The target was a putative NUDIX hydrolase. Its site, spread over loops, strands and helices, mixed aromatic side chains with positively charged ones.

Target sequence: MSVKNFVRVIIQNEKGELLVIFEKKWNCWVFPGGKIEPNEAPLEAAKREAFEETNLVIEDLEIVAEKVFSGKNQSCIGYLVKVNRYSGEVKNKELEKIADIKFKQIDYEFAVNRLFYAIEF

Starting antibody Fv: VH: EVKLVESGGGVVQPGGSRKLSCAASGFTFSKYNMAWVRQAPGKGPEWVTFIPDDDDWGYYADTVTGRFTISRENAKNTLHLEMSSLRSEDTAMYYCTRLEPYKGSGLALDVWGAGTTVTVSS VL: DIVLTQSPASLAVSLGQRATISCRASESVTFLGVTFLQWFQQKPGQPPRLLIHGASNLASGVPARFSGSGSGTDFSLNIHPVEEDDFAMYFCQQHNGGPMTFGGGTKLEIK

In silico complex, binder last:
């Protein structure tokens, strides 16, 4: 069975606000991101997901964290990608999956812990 | 009427295996995240695992990671829990549950089956 | 993991009076306007029944004598007036981003 790795993307505006999406599946705010496709690098997945979900073109990317999950005969890796430059205007491009997209004032360390590290398998 | 019916419980020796199933009816199963919650005698409930509506990957409590596997068959309206390397501390009533989205409340466990008992006897 | 601590473990209340059950979370269970705190009732031999979602919203079919309050880390379930049908175990539960967790329970007894 294939292992599904994933990315989460940190996009911060000039005011220090973090971009979050309200996903219908989870019924809560999360970082933009999703599953990495076959033969796709984590940074390629980050660019694709950000554009597909939010209409933003992201550049100057840095993987700032990895979390490895080990299950029975499987592993799954989550990547946290920091975005140093982005362009475009935020638009919800996945209306069936995403209810809202906003920049919100959230303490950076708290957001990273809650929206990435607190995901436990 | 919305209904969840568990089956497959019983007595098993330590180190043994067991597969639980849950038959769902009265709602569009493929649109809902589903979970297993267990309750040892005299204890509070303990979350075991859940699986998103797309059935690609389950999420597991640390206490069962690597030993339990959640799966779903959306075409058959069925949720499964495969348990291996069973321990005495896995003895509990196992409940199939549904996660309902509520505005401003996240996901809540709104529908529960009557449960099926797994007893790991030493 | 977010630990939920319920108090008291057991409570005896006369019919018609008020019962108040506390749930304290080791970390906030409110995030960006979403409150991830639920209350359940469980009678002997039955599965838990959802009473309250999002700290204060009554689930379908739950009588108005049940109410919930709180935010962040400190929550209460209130039953007023207590009726004979309310003799049960009560659990709080949260799902704020990590593993789902439950409180240890409070047994409500009719005095």
């Amino acid at each position: 069975m294939s292992v599904k790795n994933f990315v989460r993307v940190i996009i911060q505006n000039e005011k220090g606000e973090l971009l979050v999406i309200f996903e219908k599946k989870w019924n809560c705010w999360v970082f933009p991101g999703g599953k990495i496709e076959p033969n796709e690098a984590p940074l390629e997945a980050a660019k694709r997901e950000a554009f597909e979900e939010t209409n933003l073109v992201i550049e100057d990317l840095e993987i700032v964290a990895e979390k490895v999950f080990s299950g029975k005969n499987q592993s799954c890796i989550g990547y946290l990608v920091k975005v140093n430059r982005y362009s475009g205007e935020v638009k919800n491009k996945e209306l069936e999956k995403i209810a809202d997209i906003k920049f919100k004032q959230i303490d950076y360390e708290f957001a990273v812990n809650r929206l990435f590290y607190a995901i436990e398998f | 009427e919305v209904k969840l019916v568990e089956s497959g419980g019983g007595v098993v020796q330590p180190g043994g295996s067991r597969k639980l199933s849950c038959a769902a009816s009265g709602f569009t199963f493929s649109k809902y995240n589903m979970a297993w919650v267990r309750q040892a005698p005299g204890k509070g409930p303990e979350w075991v695992t859940f699986i998103p509506d797309d059935d690609d990957w389950g999420y597991y409590a640390d206490t069962v990671t690597g030993r339990f596997t959640i799966s779903r068959e959306n075409a058959k309206n069925t949720l499964h829990l495969e348990m291996s390397s069973l321990r005495s501390e896995d003895t509990a009533m196992y409940y199939c549950t549904r996660l309902e989205p509520y505005k401003g409340s996240g996901l809540a466990l709104d529908v529960w089956g009557a449960g099926t008992t797994v007893t790991v006897s030493s | 993991d977010i630990v939920l601590t319920q108090s008291p473990a057991s409570l005896a209340v006369s019919l018609g009076q008020r019962a108040t059950i506390s749930c304290r979370a080791s970390e906030s269970v409110t995030f960006l306007g979403v409150t991830f705190l639920q209350w359940f009732q469980q009678k002997p031999g039955q599965p838990p029944r959802l009473l309250i979602h999002g700290a204060s919203n009554l689930a379908s079919g739950v009588p108005a004598r049940f109410s919930g309050s709180g935010s962040g880390t400190d929550f209460s379930l209130n039953i007023h007036p207590v009726e004979e049908d309310d003799f049960a175990m009560y659990f709080c539960q949260q799902h704020n981003g990590g593993p789902m967790t439950f409180g240890g329970g409070t047994k409500l007894e009719i005095k």

Antibody residues are marked HC (heavy chain) or LC (light chain) and numbered sequentially along each chain; unmarked residues are the target's. All structures and effects described here were computed and remain unverified by experiment.

Initially, the HC loops gathered around Lys25, Trp26 and Asn27, while the LC reached Trp29 and the helix bearing Arg114.

Design 1 changed HC aspartate 56 to tryptophan, HC tyrosine 102 to leucine and LC glycine 97 to asparagine, and was predicted to raise binding. Where the aspartate had only grazed Lys4, the large tryptophan lay against Lys4, Asn5, Phe6 and Lys35, its backbone hydrogen-bonding to Lys4. HC Leu102 kept the backbone bond to Asn27, and LC Asn97 settled against Arg114, which glycine had scarcely reached. Added packing probably helped, though no edit was isolated. This became the parent sequence.

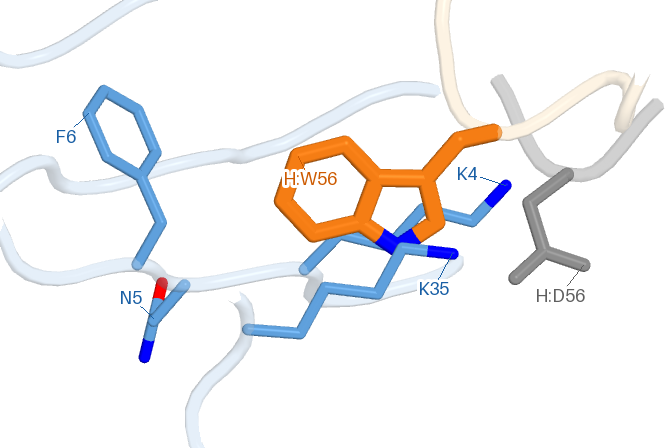
HC aspartate 56 (gray) to tryptophan (orange), with target Lys4, Asn5, Phe6 and Lys35 in blue. Each close-up shows one of several predicted models, with close polar atoms joined by dashes; the text goes by what most predictions agree on, which may be fewer bonds.

Predicted affinity after HC tryptophan 57 to glutamate, HC leucine 102 to proline and LC asparagine 96 to lysine stood far below the parent's. Design 2 could not be placed reliably on the target, so explanations rested on the old contacts. Glutamate removed a ring from Gln74 and Cys76, proline may have disturbed the backbone bond to Asn27, and lysine may have repelled Arg114.

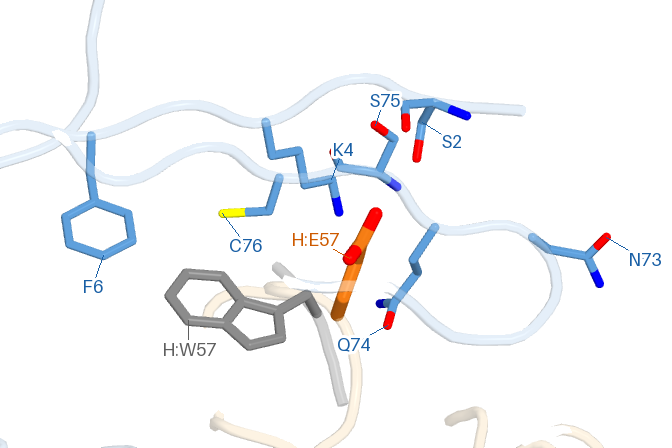
HC tryptophan 57 to glutamate, overlaid on the parent's pose near Gln74 and Cys76.

Design 3 introduced HC glycine 106 to proline, LC leucine 32 to glutamine and LC asparagine 96 to aspartate, giving a steep decline in modelled binding and no dependable complex. Proline plausibly strained the backbone bonded to Asn27, while polar glutamine seemed ill suited to hydrophobic Trp29 and Ile106.

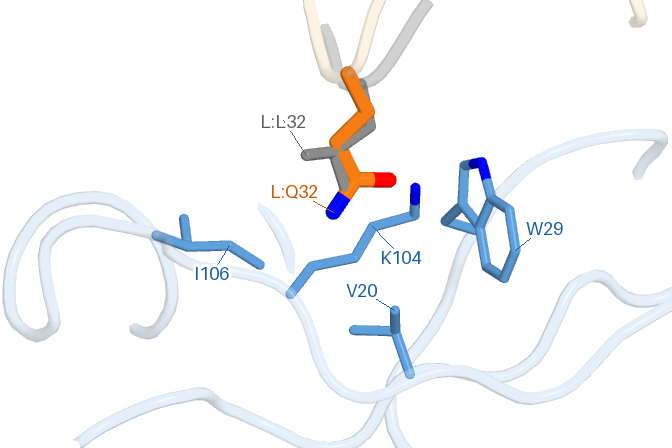
LC leucine 32 to glutamine, overlaid on the parent's pose near Trp29 and Ile106.

In design 4, HC proline 52 to glutamine, HC glycine 106 to threonine and LC histidine 95 to arginine were predicted to lower binding greatly. Placement was uncertain, but long polar side chains may have spoiled the packing of HC Pro52 on Trp26 and LC His95 on Phe121.

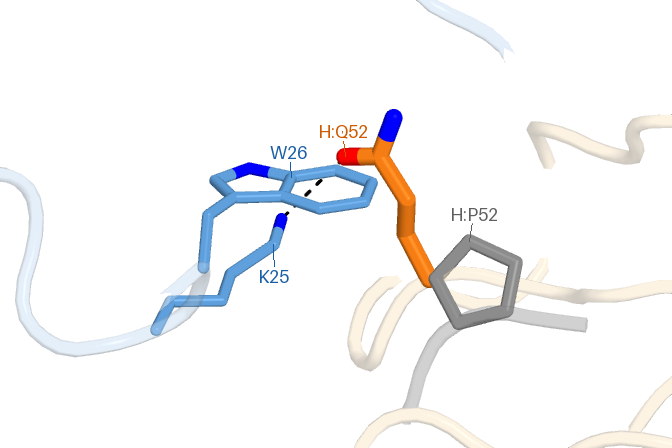
HC proline 52 to glutamine, beside Lys25 and Trp26.

With HC tryptophan 56 to glutamine, HC glycine 58 to glutamate and HC leucine 107 to tyrosine, design 5 stood far below the parent sequence in computed affinity. No clear pose emerged. Glutamine probably surrendered packing around Phe6, and tyrosine may have crowded the leucine's place against Trp26 and Phe121.

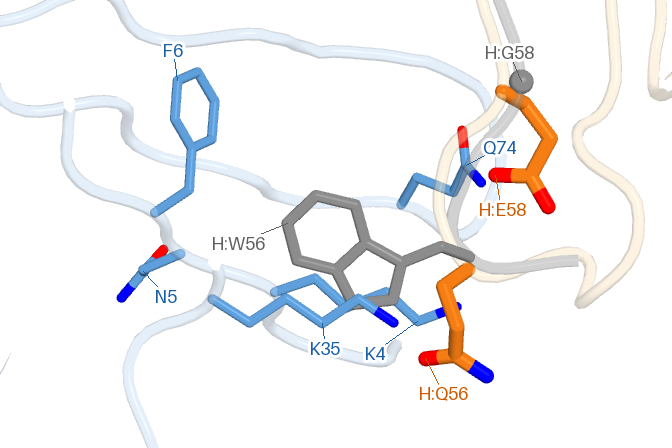
HC tryptophan 56 to glutamine and HC glycine 58 to glutamate, overlaid near Lys4, Phe6 and Gln74.

Design 6 combined HC tryptophan 56 to aspartate, HC glycine 106 to valine and HC leucine 107 to tyrosine, and the result was a sharp predicted decline. Its geometry was unresolved. Branched valine may have resisted the conformation that let glycine bond to Asn27.

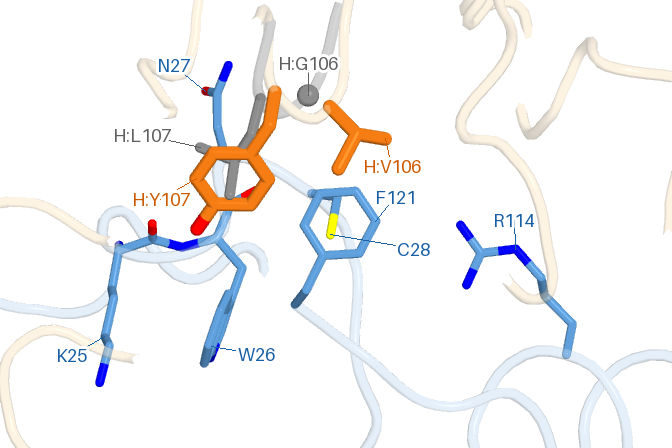
HC leucine 107 to tyrosine and HC glycine 106 to valine, overlaid near Trp26, Asn27 and Phe121.

Introducing HC leucine 107 to tyrosine, LC phenylalanine 31 to leucine and LC glycine 98 to alanine was computed to weaken binding severely. Design 7 lacked a trustworthy pose. Besides possible crowding at Trp26, it lost the ring that had rested on Phe110, Arg114 and Leu115.

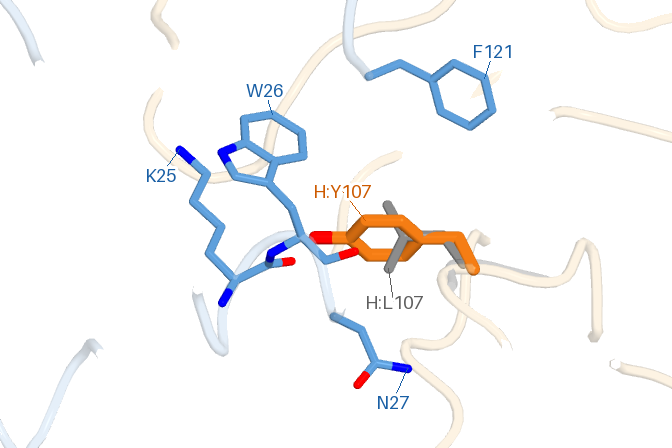
HC leucine 107 to tyrosine, overlaid near Trp26 and Phe121.

Expected affinity after HC tyrosine 59 to phenylalanine, HC leucine 107 to arginine and LC leucine 32 to alanine fell far below the parent's. Design 8, also unplaced, lacked the hydroxyl that presumably bonded to the Glu120 backbone. It also put charge where leucine had met Trp26 and shortened the side chain facing Trp29.

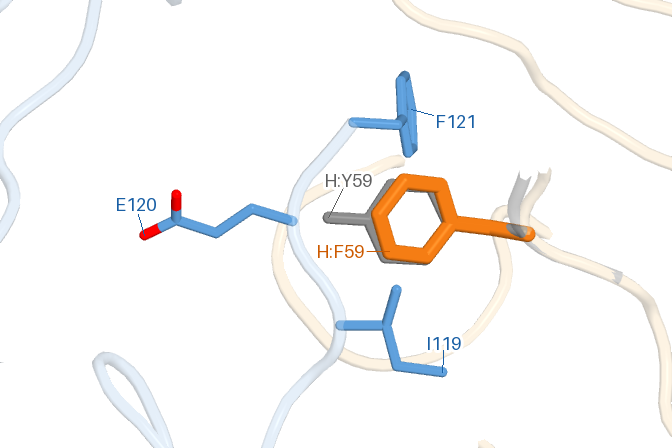
HC tyrosine 59 to phenylalanine, overlaid near Ile119, Glu120 and Phe121.

Design 9 introduced HC tryptophan 56 to phenylalanine, HC leucine 107 to arginine and LC phenylalanine 36 to valine, bringing a large drop in modelled binding and no settled pose. The smaller side chains may have covered Phe6 and Cys28 less well, and arginine again replaced a hydrophobic contact.

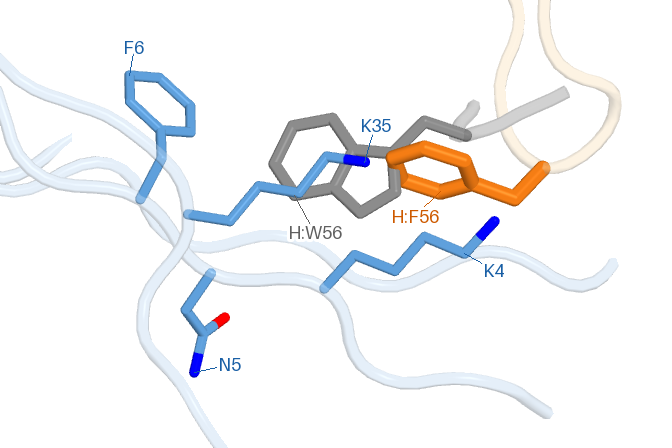
HC tryptophan 56 to phenylalanine, overlaid near Lys4, Phe6 and Lys35.

In design 10, HC aspartate 53 to asparagine, HC leucine 102 to valine and LC asparagine 97 to glutamate were predicted to lower binding sharply, leaving the complex undefined. Neutral asparagine could not keep the salt bridge to Lys25, and any attraction between glutamate and Arg114 apparently failed to compensate.

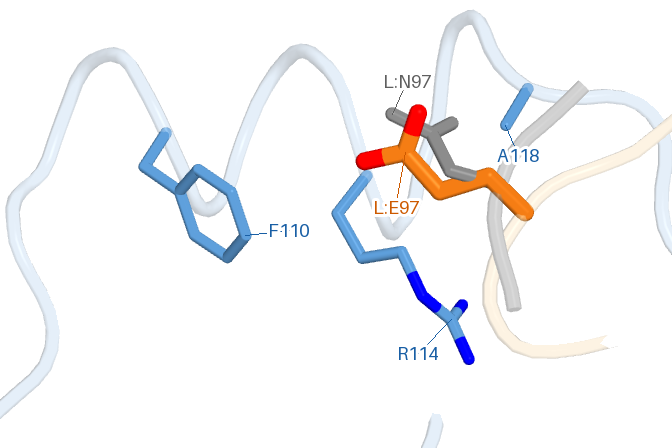
LC asparagine 97 to glutamate, overlaid near Phe110, Arg114 and Ala118.

After HC tryptophan 56 to aspartate, HC leucine 102 to tyrosine and LC leucine 37 to methionine, the computed affinity of design 11 stood below that of the parent sequence. HC Asp56 formed a salt bridge with Lys4 and a backbone bond to Gln74, but the tryptophan's packing vanished and neighbouring salt bridges rearranged. HC Tyr102 kept the Asn27 bond, and LC position 37 made no lasting contact either way, so lost packing was the likeliest cause.

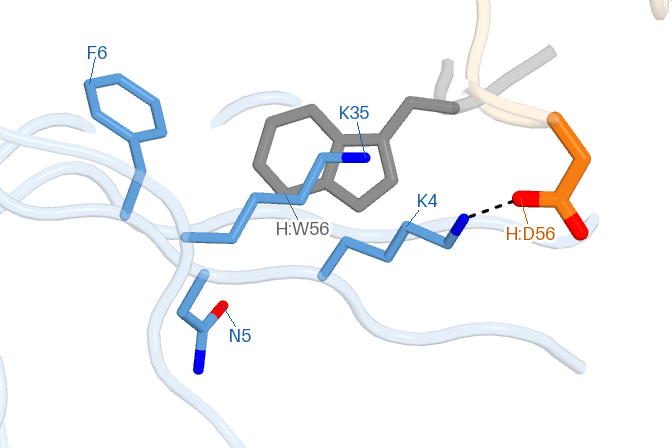
HC tryptophan 56 to aspartate, beside Lys4, Asn5, Phe6 and Lys35.

Design 12 carried HC tryptophan 57 to phenylalanine, HC leucine 107 to asparagine and LC phenylalanine 36 to tyrosine, and what followed was a steep predicted decline. Without a reliable pose, the smaller ring at Cys76, the polar amide at Trp26 and the added hydroxyl near Cys28 all remained possible causes.

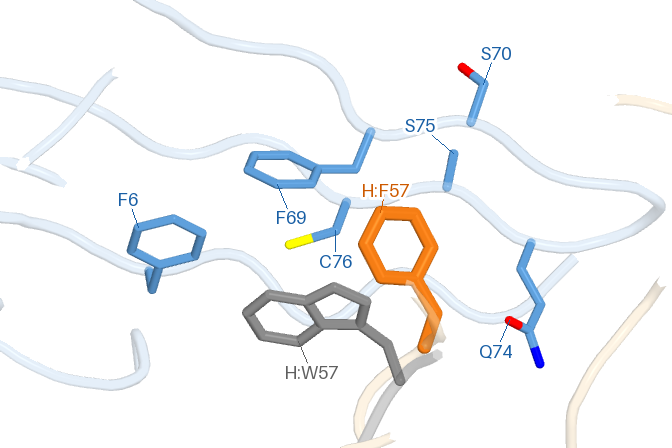
HC tryptophan 57 to phenylalanine, beside Phe69, Gln74 and Cys76.

Introducing HC tryptophan 57 to asparagine, HC leucine 102 to histidine and LC asparagine 96 to glutamate was modelled to reduce binding greatly. Design 13 found no convincing pose, perhaps because it gave up aromatic packing on Gln74 and Cys76 and altered hydrogen bonding to Arg114.

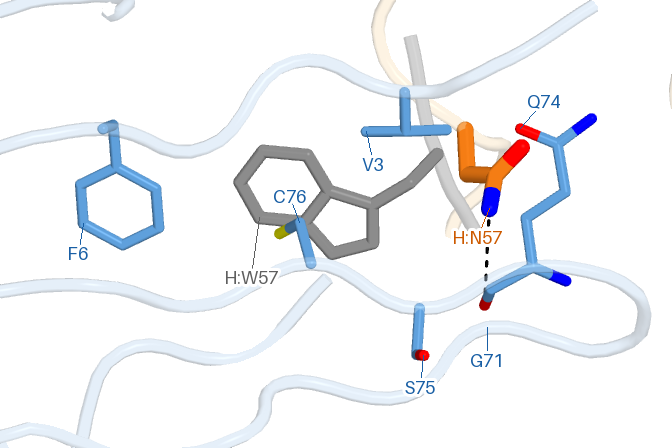
HC tryptophan 57 to asparagine, beside Gln74, Ser75 and Cys76.

Predicted affinity after HC leucine 102 to asparagine, HC serine 105 to glutamine and LC histidine 95 to tyrosine lay far below the parent's. Design 14 could not be positioned confidently. Tyrosine might have crowded Phe121, but the old HC contacts with Asn27, made through backbone or only glancing, explained little.

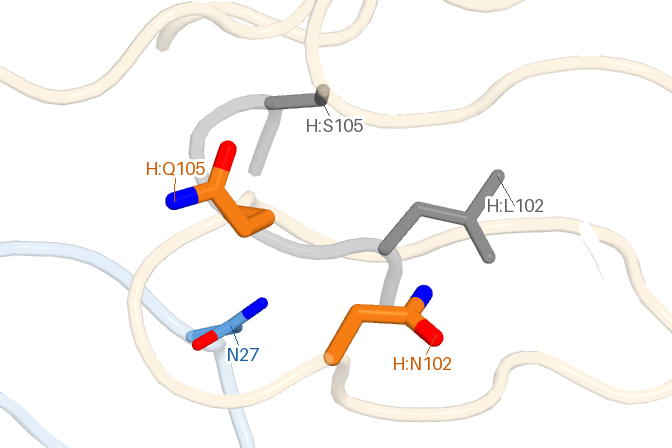
HC leucine 102 to asparagine and HC serine 105 to glutamine, beside Asn27.

Design 15 introduced HC asparagine 33 to histidine, HC tryptophan 57 to phenylalanine and LC proline 99 to arginine, giving an improvement in predicted binding. Histidine packed against Lys25 and Trp26, which asparagine had merely brushed, and hydrogen-bonded to the Lys25 backbone. Phenylalanine retained Gln74 and Cys76 while adding Phe69, Ser70 and Ser75. Arginine formed a salt bridge with Glu120, where proline had made no steady contact. Credit could not be divided, but the same phenylalanine's presence here suggested that design 12 had suffered from its other edits. This became the parent sequence.

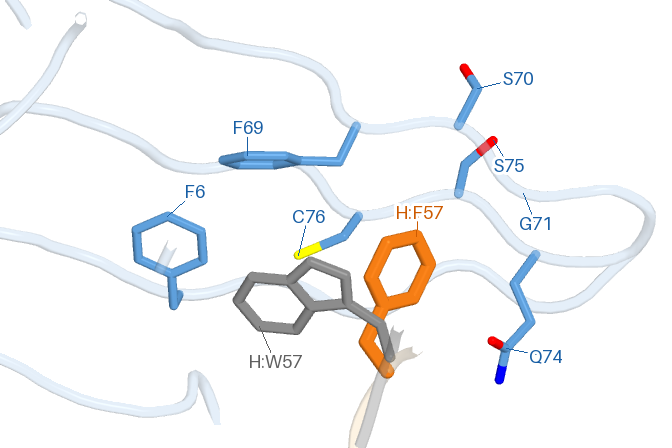
HC tryptophan 57 to phenylalanine, beside Phe69, Ser70, Gln74, Ser75 and Cys76.

In design 16, HC aspartate 54 to histidine, LC phenylalanine 31 to leucine and LC leucine 32 to arginine were predicted to lower binding drastically, with no credible pose. Histidine probably forfeited the salt bridges to Lys25 and Lys35, while the LC edits likely disrupted hydrophobic packing on Phe110 and Trp29.

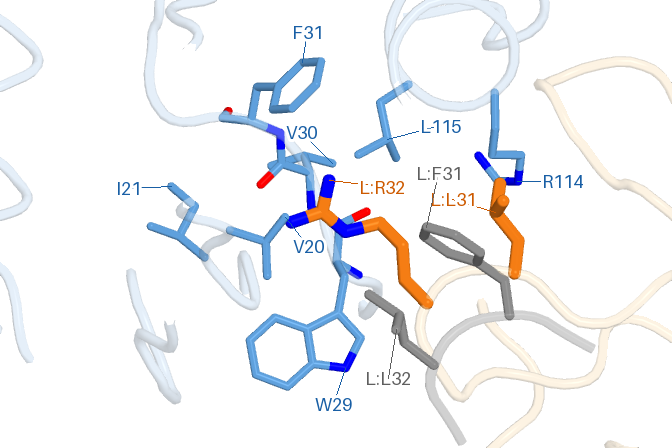
LC leucine 32 to arginine and LC phenylalanine 31 to leucine, overlaid near Trp29, Arg114 and Leu115.

With HC phenylalanine 57 to aspartate, HC leucine 107 to phenylalanine and LC phenylalanine 31 to leucine, design 17 stood far below the parent sequence in computed affinity. Its placement was uncertain. Rings facing Phe69 and Phe110 were gone, and the new ring may have fitted poorly against Trp26.

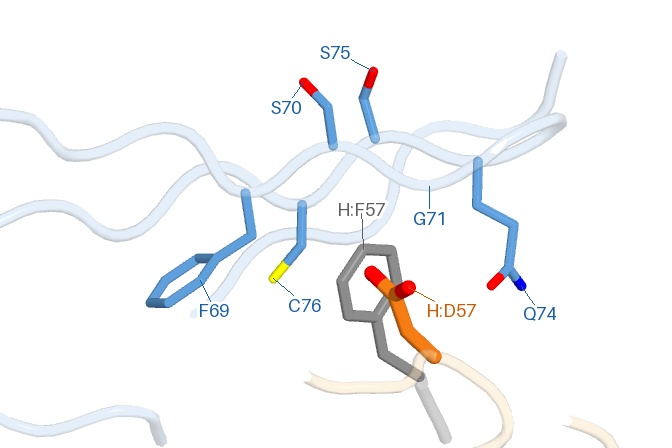
HC phenylalanine 57 to aspartate, overlaid near Phe69, Gln74 and Cys76.

Design 15, which also carried the edits of design 1, was the best overall and was predicted to bind far better than the starting antibody.

Final sequence: VH: EVKLVESGGGVVQPGGSRKLSCAASGFTFSKYHMAWVRQAPGKGPEWVTFIPDDDWFGYYADTVTGRFTISRENAKNTLHLEMSSLRSEDTAMYYCTRLEPLKGSGLALDVWGAGTTVTVSS VL: DIVLTQSPASLAVSLGQRATISCRASESVTFLGVTFLQWFQQKPGQPPRLLIHGASNLASGVPARFSGSGSGTDFSLNIHPVEEDDFAMYFCQQHNNGRMTFGGGTKLEIK

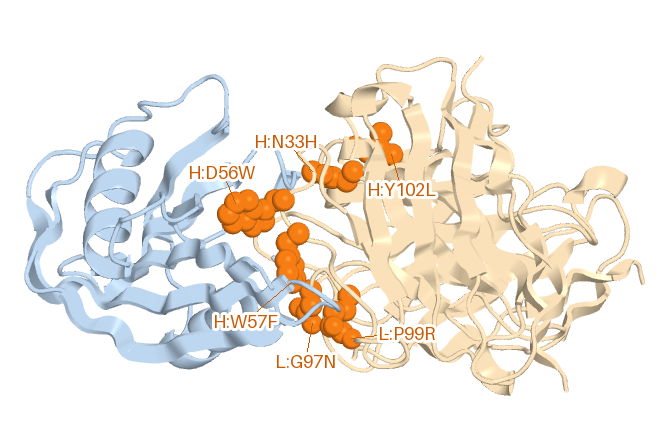
The final complex, with the target pale blue, the antibody pale orange and side chains differing from the start as orange spheres.

Because edits came in groups, preferences at single positions remained inferences. The predictions favored aromatic packing: HC Trp56 against Lys4 and Lys35, HC Phe57 against Phe69 and Cys76, HC Tyr59 against Phe121, LC Phe31 against Phe110 and LC Phe36 against Cys28. They favored leucines at HC 107 and LC 32 to meet Trp26 and Trp29, and complementary charges, with HC Asp54 facing Lys25 and Lys35 and LC Arg99 facing Glu120. Hydrogen bonds completed the interface, from HC His33 to Lys25, LC Asn96 to Arg114, LC Asn97 to Glu120, and the backbones of HC Leu102 and HC Gly106 to Asn27.

The predictions disfavored designs that put polar side chains at HC 56, HC 57 or LC 32, enlarged HC Gly106, removed the ring of LC Phe31, charged LC position 96, or replaced HC Leu107 with an aromatic, polar or charged residue.